The target was a helix-turn-helix DNA-binding domain protein from an unclassified Caudoviricetes virus, possibly one domain of a longer chain.

Target sequence: MATVTTKKNMVMLTNITEADRDVLSILALKGRLGYAIRIGRTDGMALAKARQLAEKYNWPEGMKTMKQAERFVLACHAAWKSE

Starting nanobody (VHH) sequence: QVQLQESGGGLVQAGGSLRLSCAVSGSSVSAHTVDWYRQAPGKQRELVASLNFPGGTNYADSVKGRFTITRDNAKNTVYLQMNSLKPEDTAVYYCHAKRSFSLFYSEGYDYWGQGTQVTVSS

Backbone model:
């Protein structure tokens, strides 16, 4: 349930960063990549989305494999949690 | 209160190396985009290297292949390894941090250190 916003809340909402917008995708990808890896399968759509985000953030490591994509997503998640 | 403290500057011969450190206190370094800027006398401050929250990097063309920005989360510190230094690298180097995630913060979210001098002699 969204709370009723004040001018202060409206100003805070207008400061939303690109990273703020990516948080839900990061959380979803973490779940999907983790699950696919545990069961020994490829999730091509999750891999493609992870690659898209990695390109957006100029990630310097490879993004060929599911485990490589998971490393990127886990780095994003760890940074978000450190807040 | 987030604070940045640069260190590691000094005088070095051309072709030499230095490692600059930017110690972050008051917040997690990994929750920020951390940049190194430099300013030579009479010139505008310029971006040298940038490291974003997941670990992606960008470099000015003038330093690519010579400078490397890295992060040590356990020490809450960002480093700029500067190799093959040239006299034109002489400047005050500034650490700059900007919060990557802003939803729960109402105050300013970009921070500057006081700078550290790097002088490269021929």
């Amino acid at each position: 349930m969204a709370t009723v916003t004040t001018k202060k809340n409206m100003v805070m909402l207008t400061n939303i960063t690109e990273a703020d917008r990516d948080v839900l995708s990061i959380l979803a990808l973490k779940g999907r990549l983790g699950y696919a890896i545990r069961i020994g399968r490829t999730d091509g759509m999750a891999l493609a989305k992870a690659r898209q985000l990695a390109e957006k953030y100029n990630w310097p490591e490879g993004m060929k494999t599911m485990k490589q994509a998971e490393r990127f997503v886990l780095a994003c998640h760890a940074a978000w949690k450190s807040e | 209160q987030v604070q940045l403290q640069e260190s590691g500057g000094g005088l070095v011969q051309a072709g030499g190396s230095l490692r600059l450190s930017c110690a972050v206190s008051g917040s997690s370094v990994s929750a920020h985009t951390v940049d190194w800027y430099r300013q030579a006398p009479g010139k505008q401050r310029e971006l040298v290297a940038s490291l974003n929250f997941p670990g992606g990097t960008n470099y000015a063309d003038s330093v690519k292949g010579r400078f490397t920005i890295t992060r040590d989360n356990a020490k809450n510190t960002v480093y700029l390894q500067m190799n093959s230094l040239k006299p034109e690298d002489t400047a005050v180097y500034y650490c700059h941090a900007k919060r990557s995630f802003s939803l729960f913060y109402s105050e300013g979210y970009d921070y500057w250190g006081q700078g550290t001098q790097v002088t490269v002699s021929s």

Numbering is sequential along each chain, with no antibody scheme. All structures and outcomes here were computed rather than measured, so even plausible binding effects remain predictions.

The site was a largely helical face of the target, with nonpolar A19, V23, C76, A79 and W80 bordered by acidic D20 and E83, and aromatic Y57, W59 and F72 to one side. The starting binder's CDR1 lay against the target's C-terminal end and CDR2 against the aromatic group. CDR3 reached from target N15 across to E83.

## Variant 1: A31L/F101I

A31L/F101I came out far behind the starting design in the prediction. Binder A31 in CDR1 had rested against target E83, and F101 in CDR3 against target A19, V23, W80 and E83. The variant had no reliable placement on the target. Leucine may have crowded the helix end, or isoleucine may have covered less surface than the ring. Neither edit was kept.

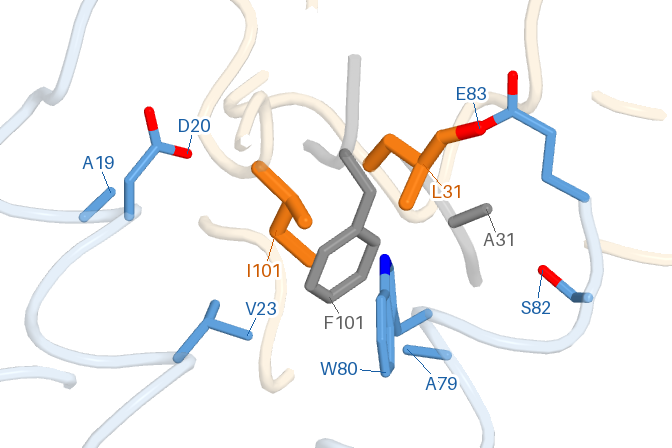
F101I and A31L near target V23, W80 and E83, with old side chains in gray, new ones in orange and target residues in blue. These views use one predicted model apiece and draw its polar contacts as dashes; the text goes by what most predictions agree on, which may be fewer bonds.

## Variant 2: G56S

The predicted effect of G56S was strongly negative. This CDR2 glycine had only grazed the target stretch from Y57 to P60, yet with serine no dependable complex emerged. Such light contacts did not explain so large a loss.

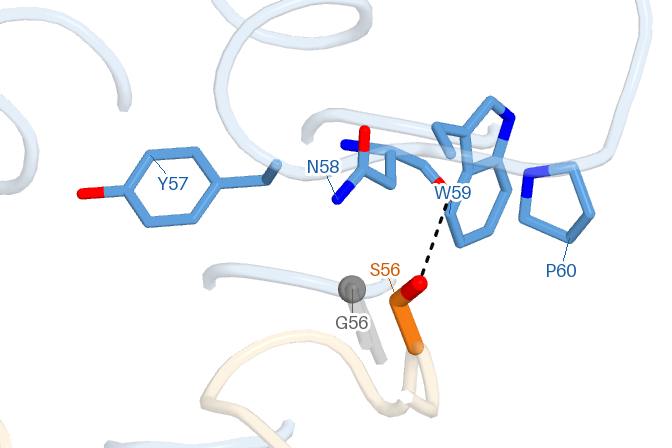
G56S beside target Y57, N58, W59 and P60.

## Variant 3: N52L/L103I

With N52L/L103I, the modelled interface deteriorated sharply. Binder N52 in CDR2 had leaned on target Y57 and hydrogen-bonded to its backbone, while L103 in CDR3 had touched target I16. The variant's position on the target was uncertain. Leucine cannot supply asparagine's side-chain hydrogen bond, a plausible cost, although the altered branching at 103 could also have contributed.

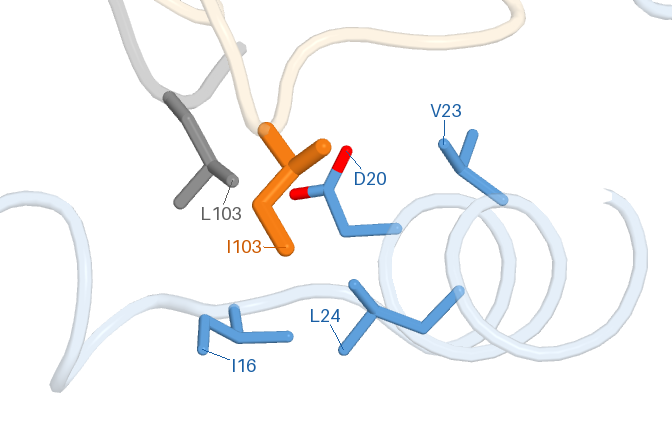
L103I with target I16, D20, V23 and L24.

## Variant 4: G55W/Y109F

G55W/Y109F fell well behind in the prediction. Binder G55 in CDR2 had brushed target W59 and P60, and Y109 in CDR3 had made no lasting contact. No clear binding arrangement remained. Tryptophan may have been too bulky for the loop, though losing the tyrosine hydroxyl was not tested separately.

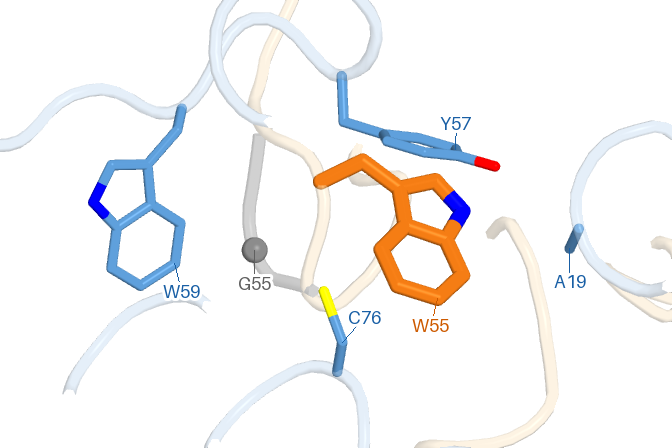
G55W near target Y57, W59 and C76, with the variant laid onto the earlier design's pose.

## Variant 5: S100A

For S100A, the predicted effect was about neutral. This CDR3 residue hydrogen-bonded to target T17 through its own backbone, and alanine did the same, suggesting that the hydroxyl was dispensable. The starting design remained the best so far.

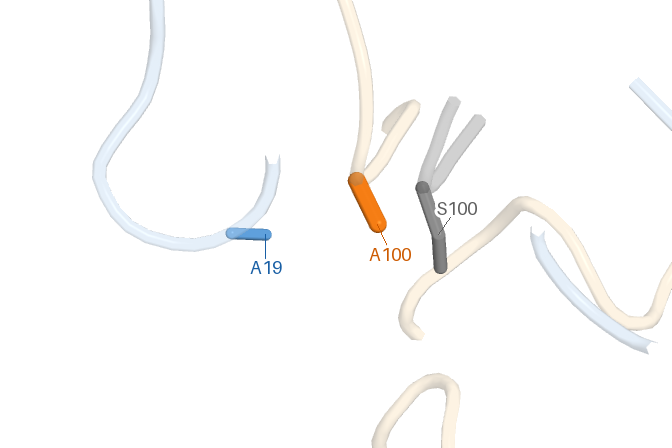
S100A beside target A19.

## Variant 6: P54N/F101L

The modelled interface deteriorated badly with P54N/F101L. Binder P54 in CDR2 had nestled among target Y57, W59, F72 and C76, and F101 had covered the patch around target V23 and W80. The variant found no convincing pose. A polar amide among aromatic rings could have been unfavorable, and this was another setback involving an aliphatic replacement for F101. The two effects could not be separated.

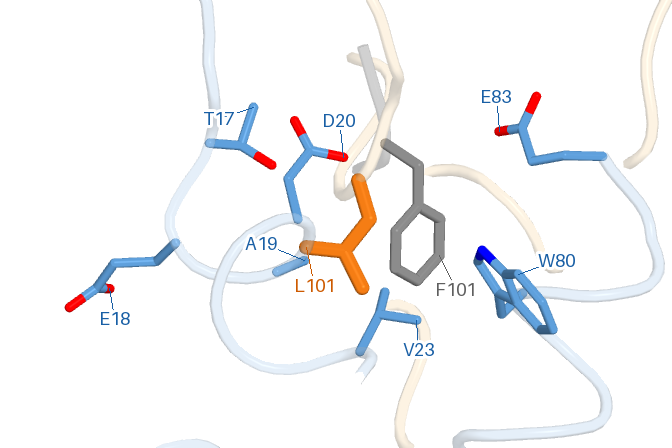
F101L near target A19, V23 and W80, with the variant laid onto the earlier design's pose.

## Variant 7: N58K/L103H

N58K/L103H came out ahead in the prediction and became the best design so far. In CDR2, binder N58 had hydrogen-bonded to the target's own N58, which the lysine only skimmed. Binder L103 had lain against target I16, whereas histidine lightly touched target E83. Binder S102 also lost its hydrogen bond to the backbone of target N15.

These mostly weakened contacts did not account for the gain. Lysine and histidine may have suited a site with acidic edges, but that was only an inference. Both were carried forward.

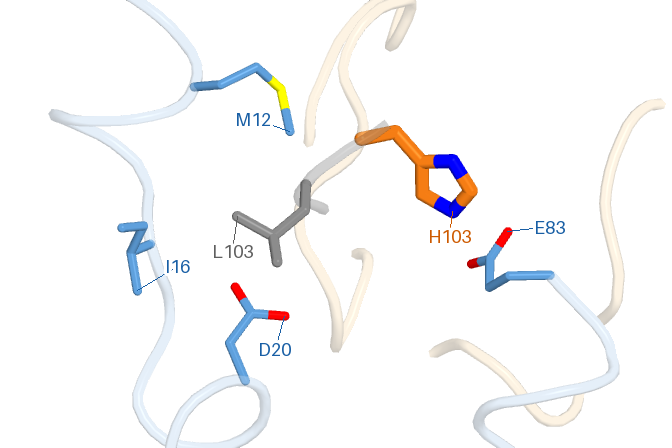
L103H with target M12, I16, D20 and E83.

## Variant 8: P54G

P54G had a large negative predicted effect relative to the new best design so far. Proline had filled the space by target Y57, W59, F72 and C76, and with glycine the binder could not be placed reliably. Losing both the nonpolar ring and its restraint on the backbone probably hurt in this sequence context.

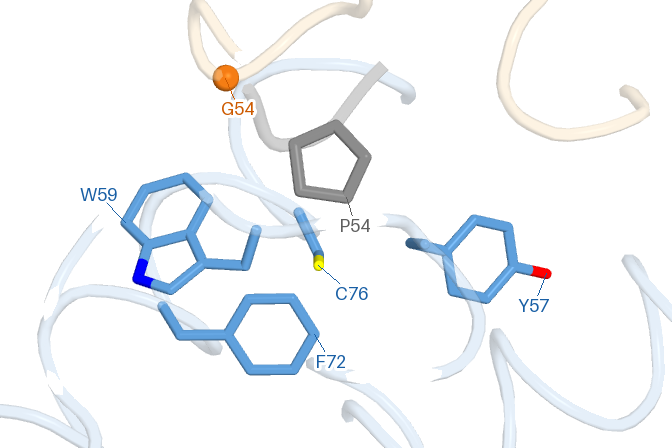
P54G beside target Y57, W59, F72 and C76.

## Variant 9: P54G/Y105N/G108E

With P54G/Y105N/G108E, the modelled interface improved, and all three edits were carried forward. The binder shifted on the target. G54 gave up proline's packing and only grazed target W59 and P60, while neighboring binder F53 gained contact with target W59 and A75. Binder N52 stopped leaning on target Y57 but added a hydrogen bond to the backbone of target N58. In CDR1, S28 and S30 lost their hydrogen bonds to target S82.

CDR3 positions 105 and 108 had no persistent target contact in either this variant or its parent. Even so, one or both of those edits turned the outcome of P54G around. They may have reshaped CDR3 to favor a pose in which F53 took over some of proline's role.

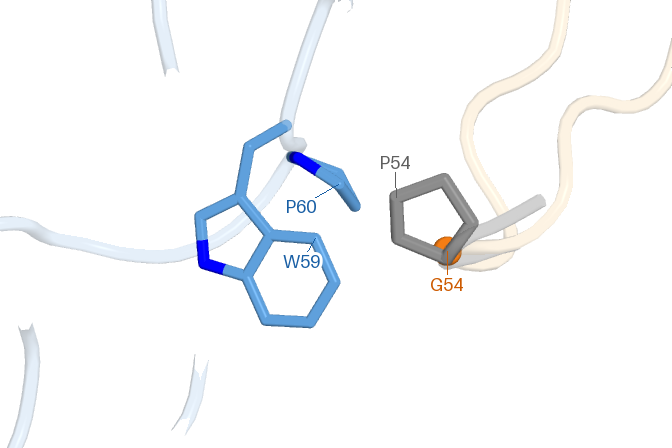
P54G near target W59 and P60, with the old binder laid onto the new pose.

## Variant 10: N52A/H103G/F104Y

N52A/H103G/F104Y came out far behind the best design so far in the prediction. Binder N52 had hydrogen-bonded to the backbone of target Y57 and N58. In the shifted pose, binder H103 had rested on target W80 and bonded to its backbone, and F104 in CDR3 had lain across target D20, V23 and L24. No trustworthy pose survived. Removing two polar side chains and adding a hydroxyl near nonpolar surface were all possible causes.

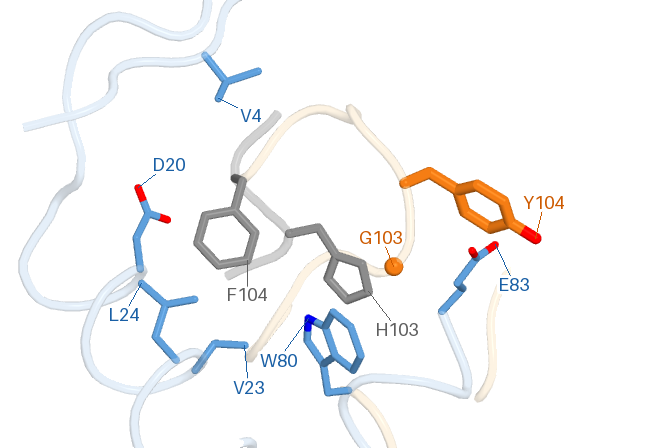
F104Y and H103G near target V23, L24 and W80, with the variant laid onto the earlier design's pose.

## Variant 11: H103A/F104Y/E108G

The predicted effect of H103A/F104Y/E108G was heavily negative, and the binder's placement was again unresolved. Alanine could not reproduce histidine's side-chain interactions with target W80, and tyrosine altered the ring that had covered target V23 and L24. Binder E108 had made no steady contact. Since N52 was intact here, suspicion fell on positions 103 and 104, though reverting 108 may also have mattered.

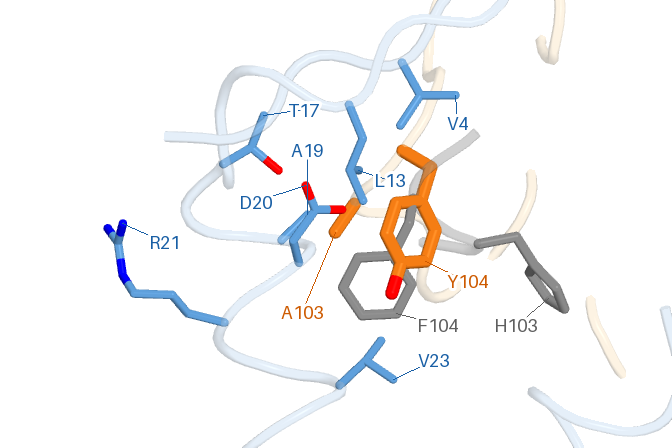
F104Y and H103A near target A19, D20 and V23, with the variant laid onto the earlier design's pose.

## Variant 12: S30H

S30H came out roughly level in the prediction and was not kept. Serine in CDR1 had scarcely reached target A79 and S82, whereas histidine settled against A79. There was apparently room for a ring at this edge, but filling it brought no clear benefit.

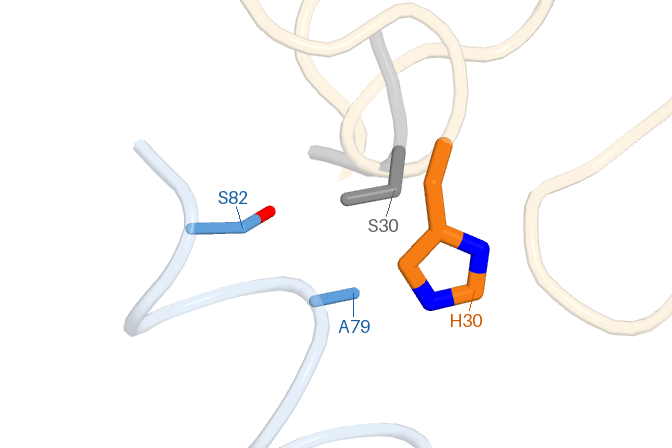
S30H beside target A79 and S82.

## Variant 13: R99I/F104V

R99I/F104V made the modelled interface deteriorate severely. Binder R99 in CDR3 had lain against target E83, and F104 against target D20, V23 and L24. The variant lacked a credible pose. Isoleucine removed a positive charge beside an acidic residue, and valine was probably too short to replace the ring, so either could have been responsible.

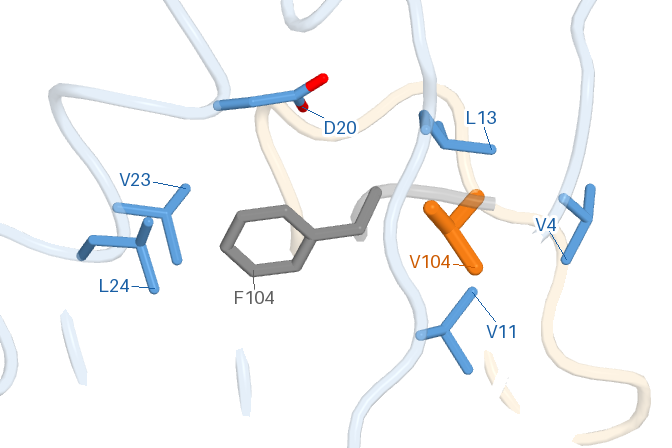
F104V near target D20, V23 and L24.

## Variant 14: F53K/R99Y/S102T

For F53K/R99Y/S102T, the predicted effect was markedly negative, with no well-defined complex. Binder F53 had been seated among target Y57, W59, A75, C76 and A79, a poor environment for lysine's charge. Tyrosine at 99 removed the charge next to target E83. Binder S102 had fitted against target A19 and D20, hydrogen-bonding to D20 and, through its backbone, to W80, and threonine's extra methyl may have crowded it. No single cause was isolated.

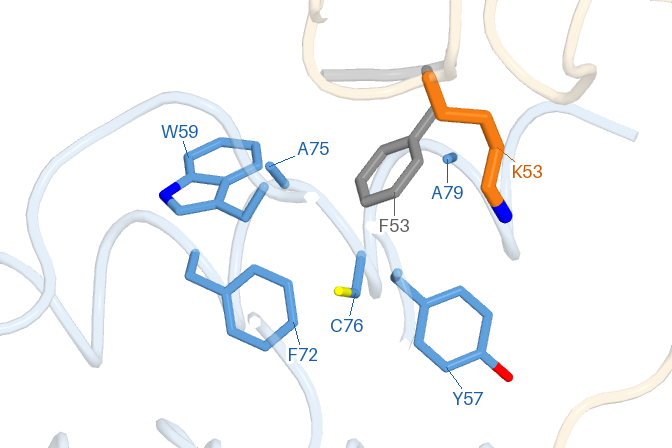
F53K among target Y57, W59, A75, C76 and A79, with the variant laid onto the earlier design's pose.

## Variant 15: S28D/S102Y

S28D/S102Y finished a long way behind in the prediction. In CDR1, aspartate formed a hydrogen bond to target S82, which serine had only brushed. Tyrosine at 102, however, barely reached target D20 and lost serine's packing and hydrogen bonds.

The binder also moved. Its A31 met target A79, and its R99 left target E83 to bond with the backbone of A79 and W80, while F53 lost contact with target W59. The tyrosine may have been too large for the snug position at 102, and the new hydrogen bonds evidently did not compensate.

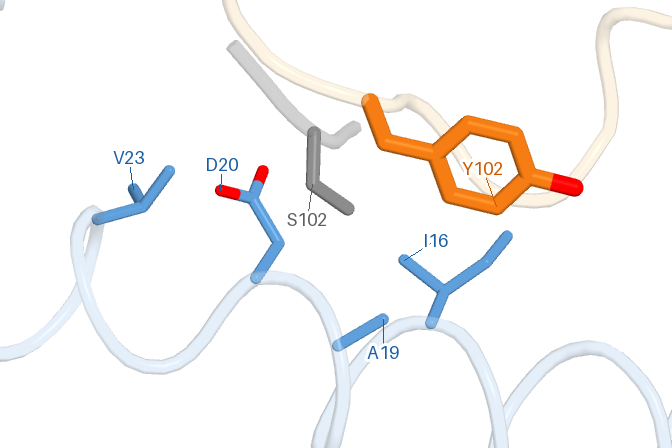
S102Y near target I16, A19, D20 and V23.

## Variant 16: A31G

The predicted effect of A31G was positive, making it the best design so far. Alanine had pressed against target E83, whereas glycine only skimmed target A79, S82 and E83. Meanwhile, the backbone of binder S100 and the side chain of H103 gained hydrogen bonds to E83. Removing the methyl probably freed the glutamate to engage CDR3, a reading consistent with the earlier setback involving leucine at 31.

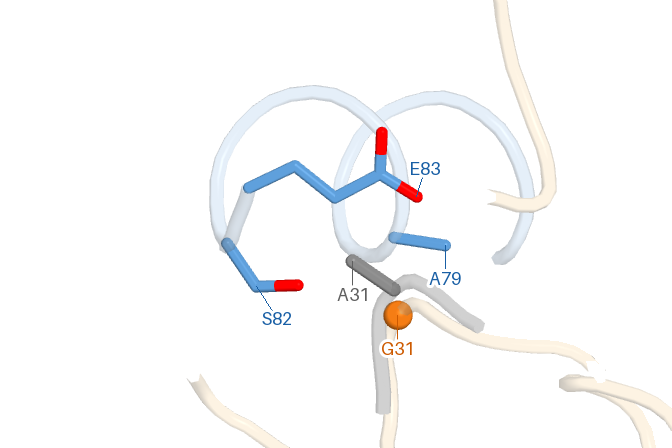
A31G beside target A79, S82 and E83.

## Variant 17: G56S/S102G

With G56S/S102G, the modelled interface held about steady, and neither edit was kept. Serine at 56 rested on target P60, which glycine had only grazed. Glycine at 102 retained the backbone hydrogen bond to target W80 but lost serine's contacts with A19 and D20.

The backbones of binder H103 and F104 bonded to target D20 instead, and binder H32 met target E83. Binder F101 lost contact with target V23, and H103 lost its bond to the W80 backbone. These exchanges seemed to cancel out. G56S, so costly in variant 2, was tolerated in this context.

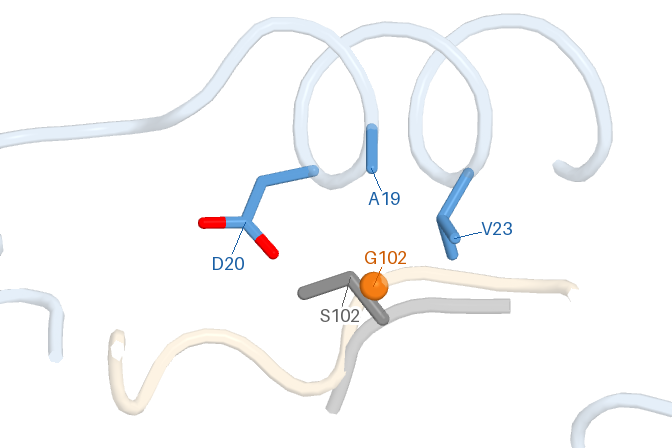
S102G near target A19, D20 and V23.

## The final design

The best design overall was variant 16, carrying A31G/P54G/N58K/L103H/Y105N/G108E. It came out far ahead of the start in the prediction, with a well-defined modelled interface.

Final sequence: QVQLQESGGGLVQAGGSLRLSCAVSGSSVSGHTVDWYRQAPGKQRELVASLNFGGGTKYADSVKGRFTITRDNAKNTVYLQMNSLKPEDTAVYYCHAKRSFSHFNSEEYDYWGQGTQVTVSS

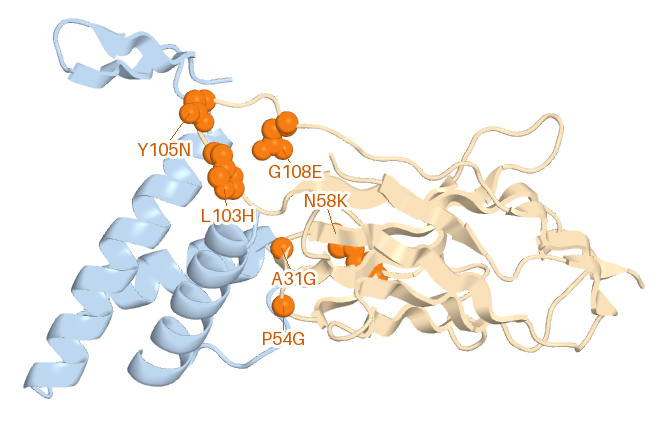
The whole final complex, with the target in pale blue, the binder in pale orange and side chains that differ from the start as orange spheres.

## What the predictions favor

The predictions favored aromatic cover for the target's nonpolar face. Binder F53 sat on target Y57, W59, A75, C76 and A79. Binder F101 covered target V23, I26, Y57, C76, A79 and W80, and F104 lay over D20, V23 and L24. Every variant replacing one of these phenylalanines fared much worse, though always with other edits present.

Around that core, they favored polar partners. Binder N52 bonded to the backbone of target Y57 and N58, and S102 to target D20 and W80. Binder H103 engaged target W80 and E83, with R99 and the S100 backbone also meeting E83. Small residues suited the tight spots: glycine at 31, where the gain was isolated, and serine or possibly glycine at 102.

The changes to avoid, judging mostly from combined edits, were bulk at binder 31, 55 or 102, charge at 53, and loss of the polar side chains at 52, 99 and 103. Glycine at 54 was favored only together with Y105N/G108E, so loop edits are best judged in combination, even at positions that make no steady contact with the target.